Nanobody variants against the putative RNase MJ0125

The target was putative RNase MJ0125 from Methanocaldococcus jannaschii: MPKRDIKAFLYDILSYMDDIINFTKDMDYEEFINNKAIKYAVIRCLEVIGEAVKKIPKDIREKYPHIPFKELAGMRDKLIHQYFGVDYLTVWETAKYEIPEIKKEFEKIIKDLEEK

The starting nanobody, numbered sequentially rather than by an antibody scheme, was: EVQLVESGGGLVQPGRSLTLSCAASGSITDFDFLGWYRQAPGKQRELVAAILGGVTFYADSVKGRFTISRDNAKNSIYLQMNSLRPEDTALYYCARRRLGSLVNRYWGQGTQVTVSS

A model of the two together, with the target as the first chain:
Amino acid sequence: MPKRDIKAFLYDILSYMDDIINFTKDMDYEEFINNKAIKYAVIRCLEVIGEAVKKIPKDIREKYPHIPFKELAGMRDKLIHQYFGVDYLTVWETAKYEIPEIKKEFEKIIKDLEEK
Amino acid sequence: EVQLVESGGGLVQPGRSLTLSCAASGSITDFDFLGWYRQAPGKQRELVAAILGGVTFYADSVKGRFTISRDNAKNSIYLQMNSLRPEDTALYYCARRRLGSLVNRYWGQGTQVTVSS
């Protein structure tokens, strides 16, 4: 994937992360688990992020070993293949606390790619 | 296999302090979501405090009273609990999950904290 294509792709990933941040804004866990529409929207965003991360080139992923690319890439498989149901506490923690921190790391990748 | 062992629980009077410790058998890193959780009888387990890298998170009910910290060299996580109240009575668990992982959370066995006069 050419560098210009990869930047547009990374911005799309960030957009889904922004959606998650907005969906969980001013919300606590109790409100989250009682809001079926928000739960489904957050899960869908995590699935899309997971699929998109699979397409990040290996040479990019190797430059950022601190970013959990393997775990992120596996999110869709974990969400759709949960035999005993979705662990909403983990989904909540990922959406509310982890995604904002992961977004910061993806922003650093984009900044690095904008270098001349 | 990762094992987590909590300690430091006990019976204390309201207004007093306790420090909970959690020893992990494997290395903990800045890429781990590390949390303290509690479960009172008849209630669901709730997140009390978490640490991810250098960033900490707290339930509203404990903000200003509880402090989570970690020592990566000792593979240990701590919860300093000040100004304890009867409603803090619960079985407290530490847990570890790799950042971005939606499975494979590792739980401790729990340590009881009882706050009563």

All structures and outcomes here were predicted by computer, and none was confirmed by experiment.

1. The first mutant combined F to R at position 33 with R to V at position 105, and predicted binding fell far below that of the parent sequence, here the starting nanobody. F33 in CDR1 had rested against target E93, Y97 and E98, while R105 in CDR3 had made a salt bridge to target E93 and a hydrogen bond to T90. The mutant could not be placed reliably on the target, and neither mutation could be blamed alone.

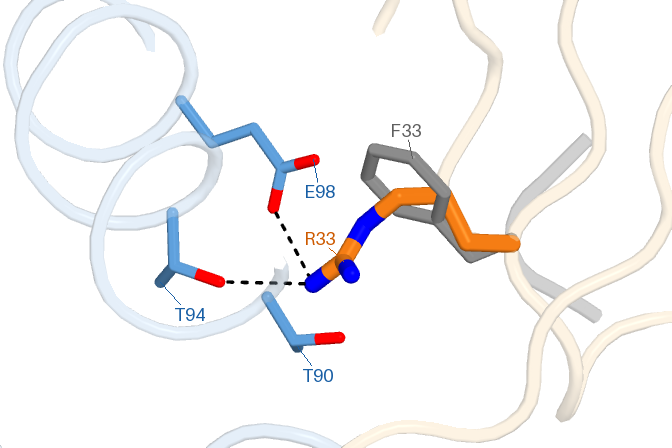
F to R at position 33 near target T90, T94 and E98, with the old binder overlaid on the new pose (old side chain gray, new one orange, target residues blue). Throughout, dashed lines are the polar contacts of just the one model drawn; only those that persist from model to model count as bonds in the text.

2. With F to M at position 33 and R to N at position 105, modelled binding was slightly weaker, so the parent sequence stayed. M33 still covered target E93, Y97 and E98, whereas N105 only grazed E93 and lost the arginine's polar bonds. This suggested that an uncharged, hydrophobic side chain could largely stand in for F33, and that R105 was not essential.

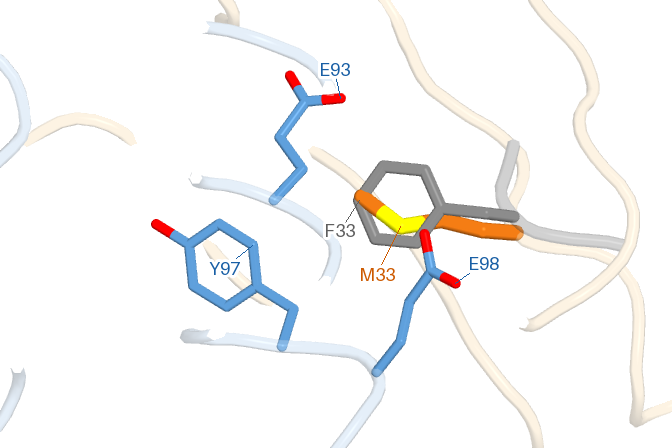
F to M at position 33, with target E93, Y97 and E98.

3. When F to K at position 33 and R to S at position 97 were made together, the nanobody was predicted to bind far worse, and both were dropped. R97 in CDR3 had lain against target T90 and formed salt bridges with E93 and E98. No dependable pose emerged, and the cause could have been either mutation or both.

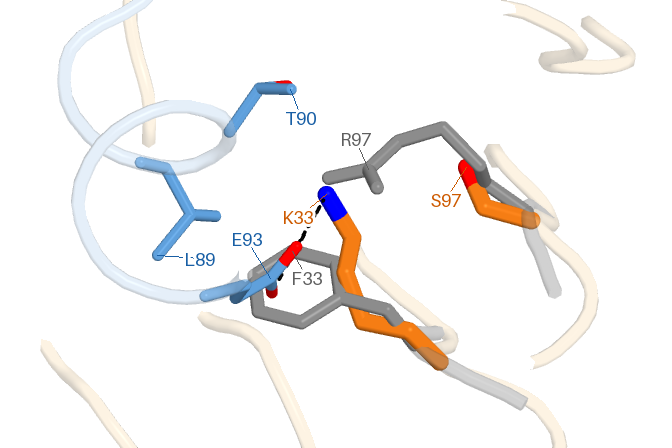
F to K at position 33 and R to S at position 97 near target L89, T90 and E93, with the old binder overlaid on the new pose.

4. The mutant with only R to T at position 97 appeared, in the prediction, to bind far less strongly than the parent sequence, and was discarded. This mutation alone left the binding mode uncertain. Threonine is short and neutral, so it presumably could not replace arginine's pairing with target E93 and E98.

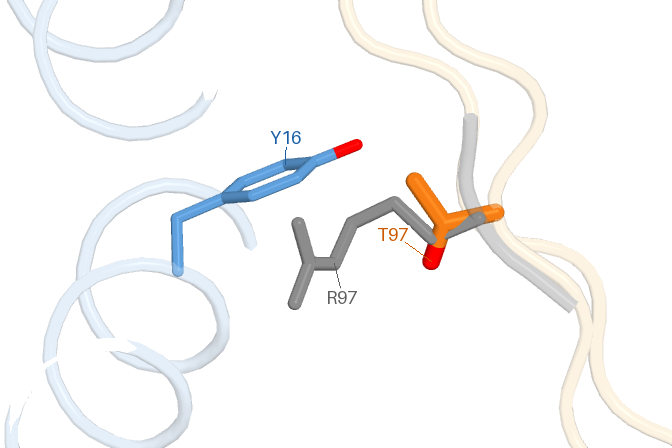
R to T at position 97, with target Y16 and the old binder overlaid on the new pose.

5. After R to N at position 97, computed binding dropped sharply, again without a trustworthy pose, and the parent sequence stood. Asparagine can form hydrogen bonds, so polarity alone seemed insufficient. The target's glutamates probably called for arginine's reach and positive charge.

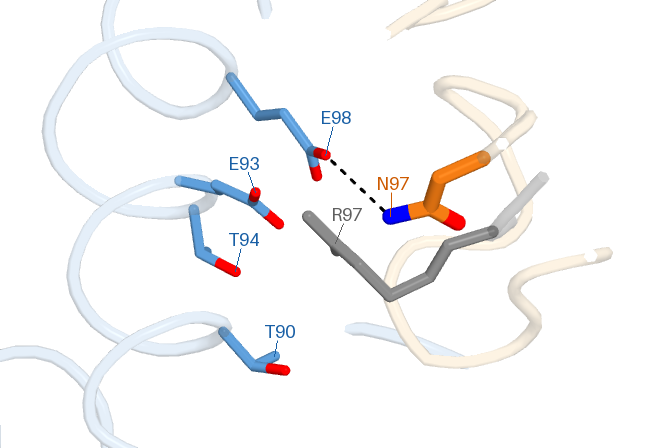
R to N at position 97, with target T90, E93, T94 and E98.

6. With L to F at position 52 and S to D at position 101, predicted binding was stronger, and this mutant became the parent sequence. F52 in CDR2 met target E98 and E101 as leucine had, but offered a broader surface. In CDR3, S101 had sat against target E71, while D101 only brushed E71 and T90. Binder F31 gained target P68 and I102, and binder V55 reached target E101, although binder G100 lost its backbone hydrogen bond to target E98. Better packing may have outweighed the losses, but neither mutation was tested alone.

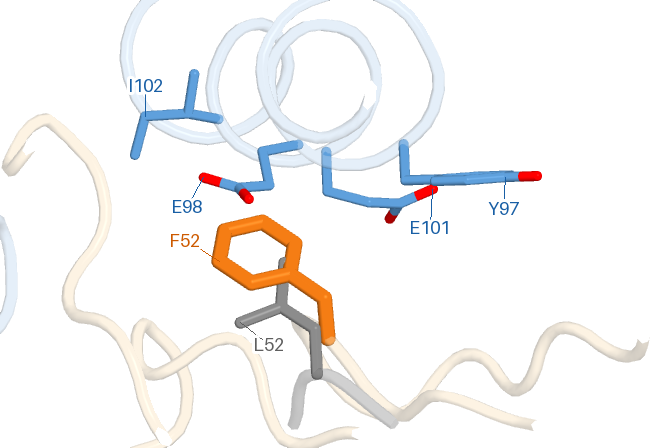
L to F at position 52, with target Y97, E98, E101 and I102.

7. When F to K at position 57 was made, the nanobody was expected to bind about equally well, and the mutation was not kept. This CDR2 residue still leaned on target Y97, and the lysine added a salt bridge to target E101, while binder F33 lost touch with Y97. The new charge pair may simply have offset poorer aromatic packing.

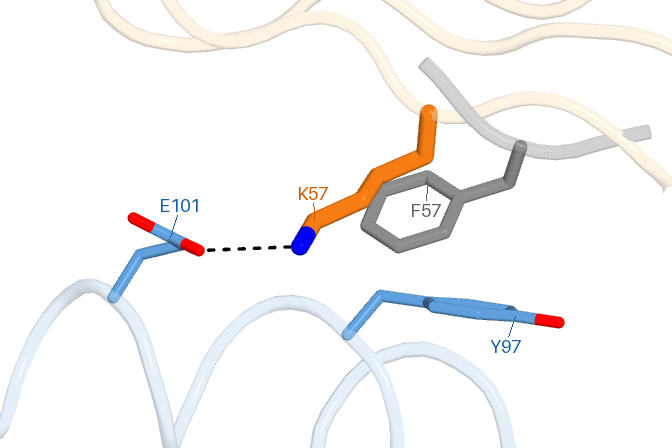
F to K at position 57, with target Y97 and E101.

8. The R to F mutant at position 105 seemed, as modelled, to bind about as strongly as the parent sequence, which was retained. Arginine had formed salt bridges with target D87 and E93 and a hydrogen bond with T90, while phenylalanine merely rested on D87. New hydrogen bonds from the backbones of binder G100 and L102, to target K78 and D87 respectively, may have compensated.

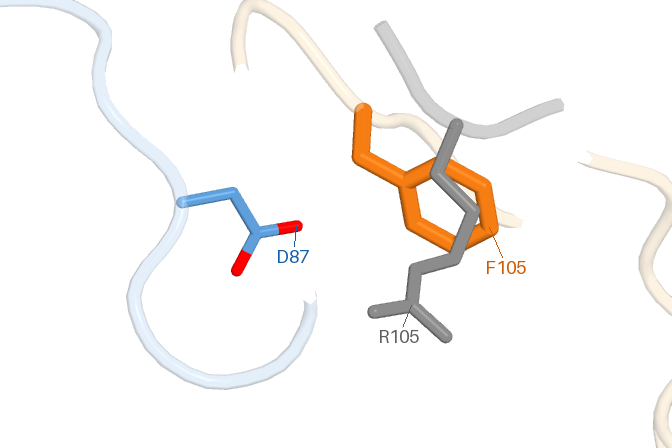
R to F at position 105 near target D87, with the old binder overlaid on the new pose.

9. After F to L at position 52 and L to E at position 99, predicted binding fell steeply, and the pair was rejected. L99 in CDR3 had nestled among target P68, L72, E98 and I102. The nanobody shifted, leaving E99 only skimming target K70 and moving residue 52 from target E98 and E101 to P68 and E71. A carboxylate would plausibly be unwelcome in a greasy patch edged by glutamate, though this mutant did not separate the mutations.

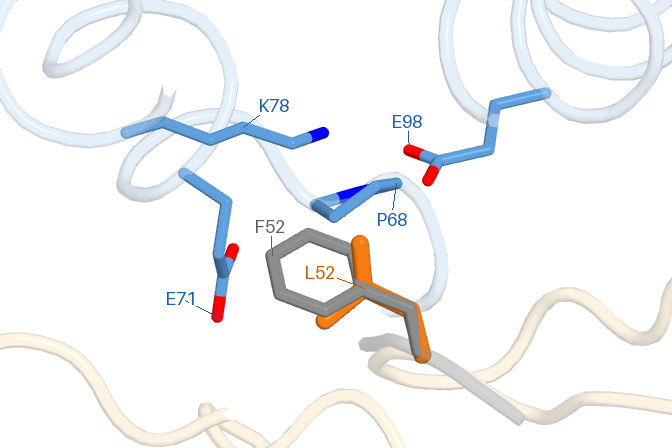
F to L at position 52, with target P68, E71, K78 and E98 and the old binder overlaid on the new pose.

10. With F to Y at position 33, modelled binding was weaker than in the parent sequence, so phenylalanine stayed. Tyrosine kept target E93 and E98 but lost Y97, and binder F31 slipped off target P68 and I102. The added hydroxyl may have been hard to accommodate, nudging CDR1 out of place.

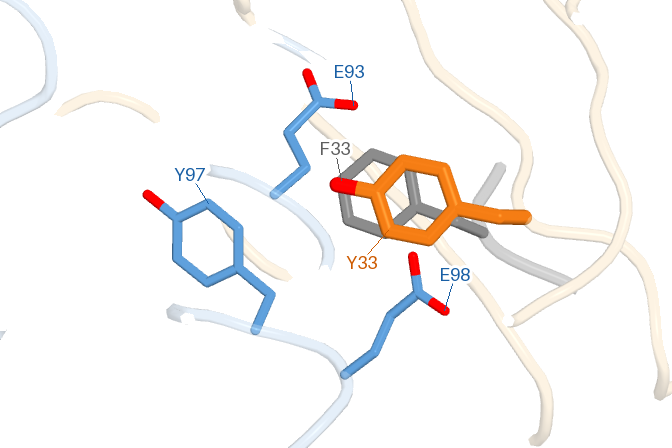
F to Y at position 33, with target E93, Y97 and E98.

11. When F to Q at position 31 was made, the nanobody was predicted to bind about as well as before, and the parent sequence was unchanged. The CDR1 phenylalanine had touched target H66, P68, I102 and E105. Glutamine kept P68 and hydrogen-bonded to the H66 backbone, apparently an even trade of packing for a polar bond.

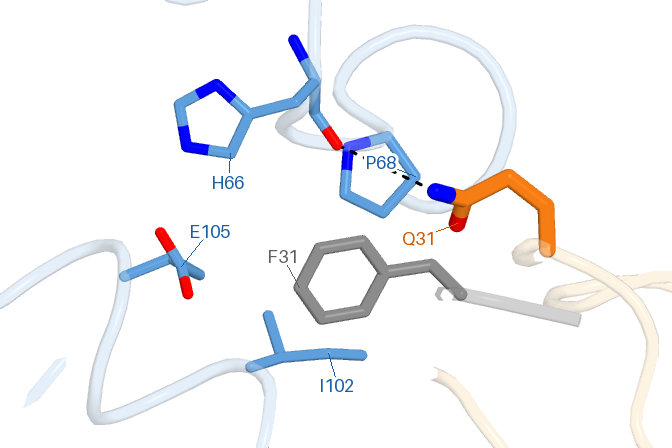
F to Q at position 31, with target H66, P68, I102 and E105.

12. The L to P mutant at position 102 appeared in the prediction to bind more strongly, and became the parent sequence. Leucine had contacted target M75, L79 and T90. Proline kept M75 and L79, picked up target K78, and made a main-chain hydrogen bond with the backbone of target D87. That bond had also appeared in mutants 8 and 11 without a net gain, so proline's stiffening of CDR3 may have mattered more.

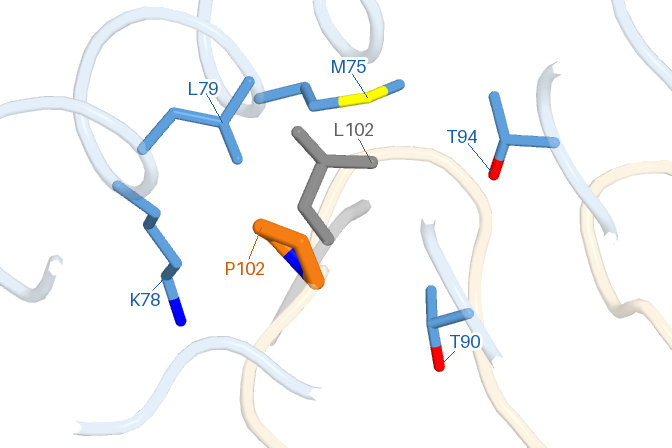
L to P at position 102, with target M75, K78, L79, T90 and T94.

13. After V to H at position 103, computed binding hardly moved, and valine was retained. This CDR3 valine had touched only target G85, whereas histidine spread over target K78, Q82, G85 and V86 and hydrogen-bonded to the backbones of Q82 and F84. Binder L99 meanwhile lost target M75 and I102, which may have cancelled the benefit.

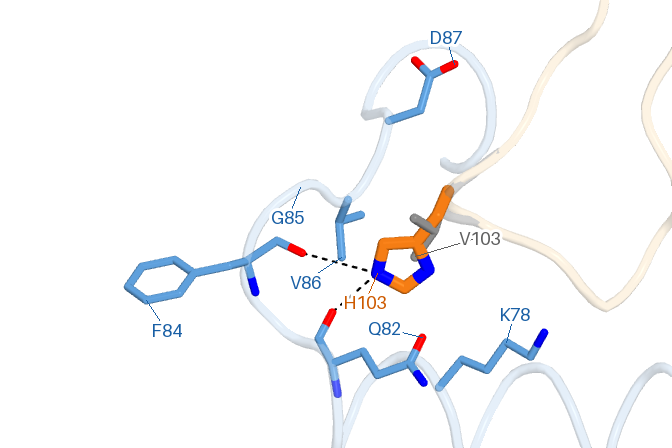
V to H at position 103, with target K78, Q82, F84, G85, V86 and D87.

14. With L to M at position 99, predicted binding was stronger than in the parent sequence, and the mutation was kept. Like leucine, methionine lay against target P68, E71 and I102, but it gave up target M75 and reached L72 and E98. Its flexible, unbranched chain probably fitted this largely hydrophobic patch better.

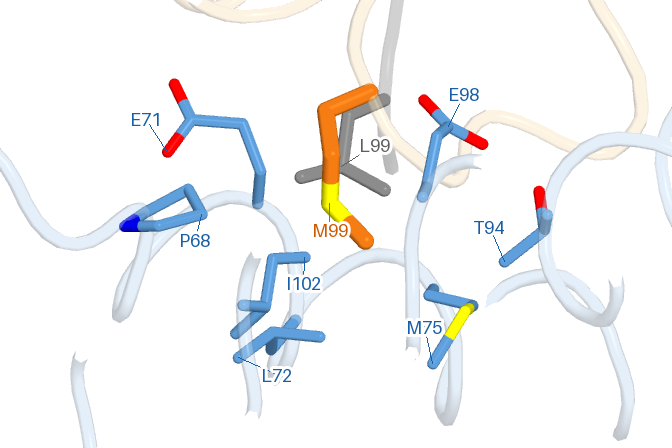
L to M at position 99, with target P68, E71, L72, M75, T94, E98 and I102.

Mutant 14, carrying F52, D101, P102 and M99, ranked best overall, with a confidently modelled interface and far better predicted binding than the start: EVQLVESGGGLVQPGRSLTLSCAASGSITDFDFLGWYRQAPGKQRELVAAIFGGVTFYADSVKGRFTISRDNAKNSIYLQMNSLRPEDTALYYCARRRMGDPVNRYWGQGTQVTVSS

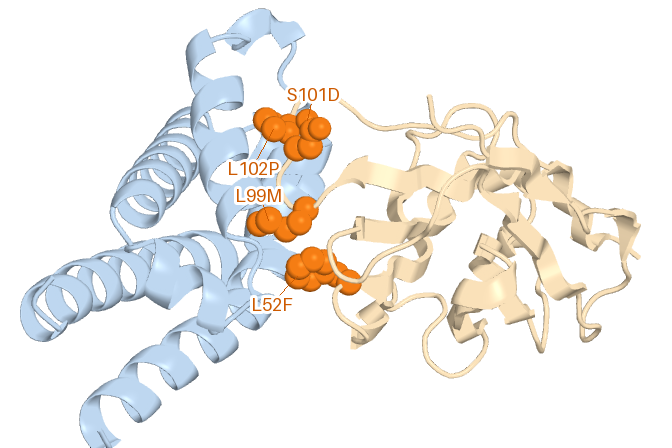
The whole final complex, with the target pale blue, the binder pale orange and side chains that differ from the start as orange spheres.

Overall, the predictions favored a binder that met the target's acidic helical face, around E93, Y97 and E98, with arginine at position 97 and phenylalanine at position 33. Binder Y37 added a hydrogen bond to target E93, and binder R98 paired with target E71. The predictions also favored a flexible hydrophobic residue at position 99, against target P68, L72 and I102, and proline at position 102, beside target K78 and L79. Binder F52 and D101 were supported only as a pair, with D101 ending in a salt bridge to target K78.

Binder positions 31, 57, 103 and 105 tolerated quite different side chains, and new polar bonds there brought no predicted gain. The changes to avoid were short neutral residues at position 97 and tyrosine at position 33. Positive charge at position 33 and negative charge at position 99 also looked unfavorable, though both were seen only in double mutants.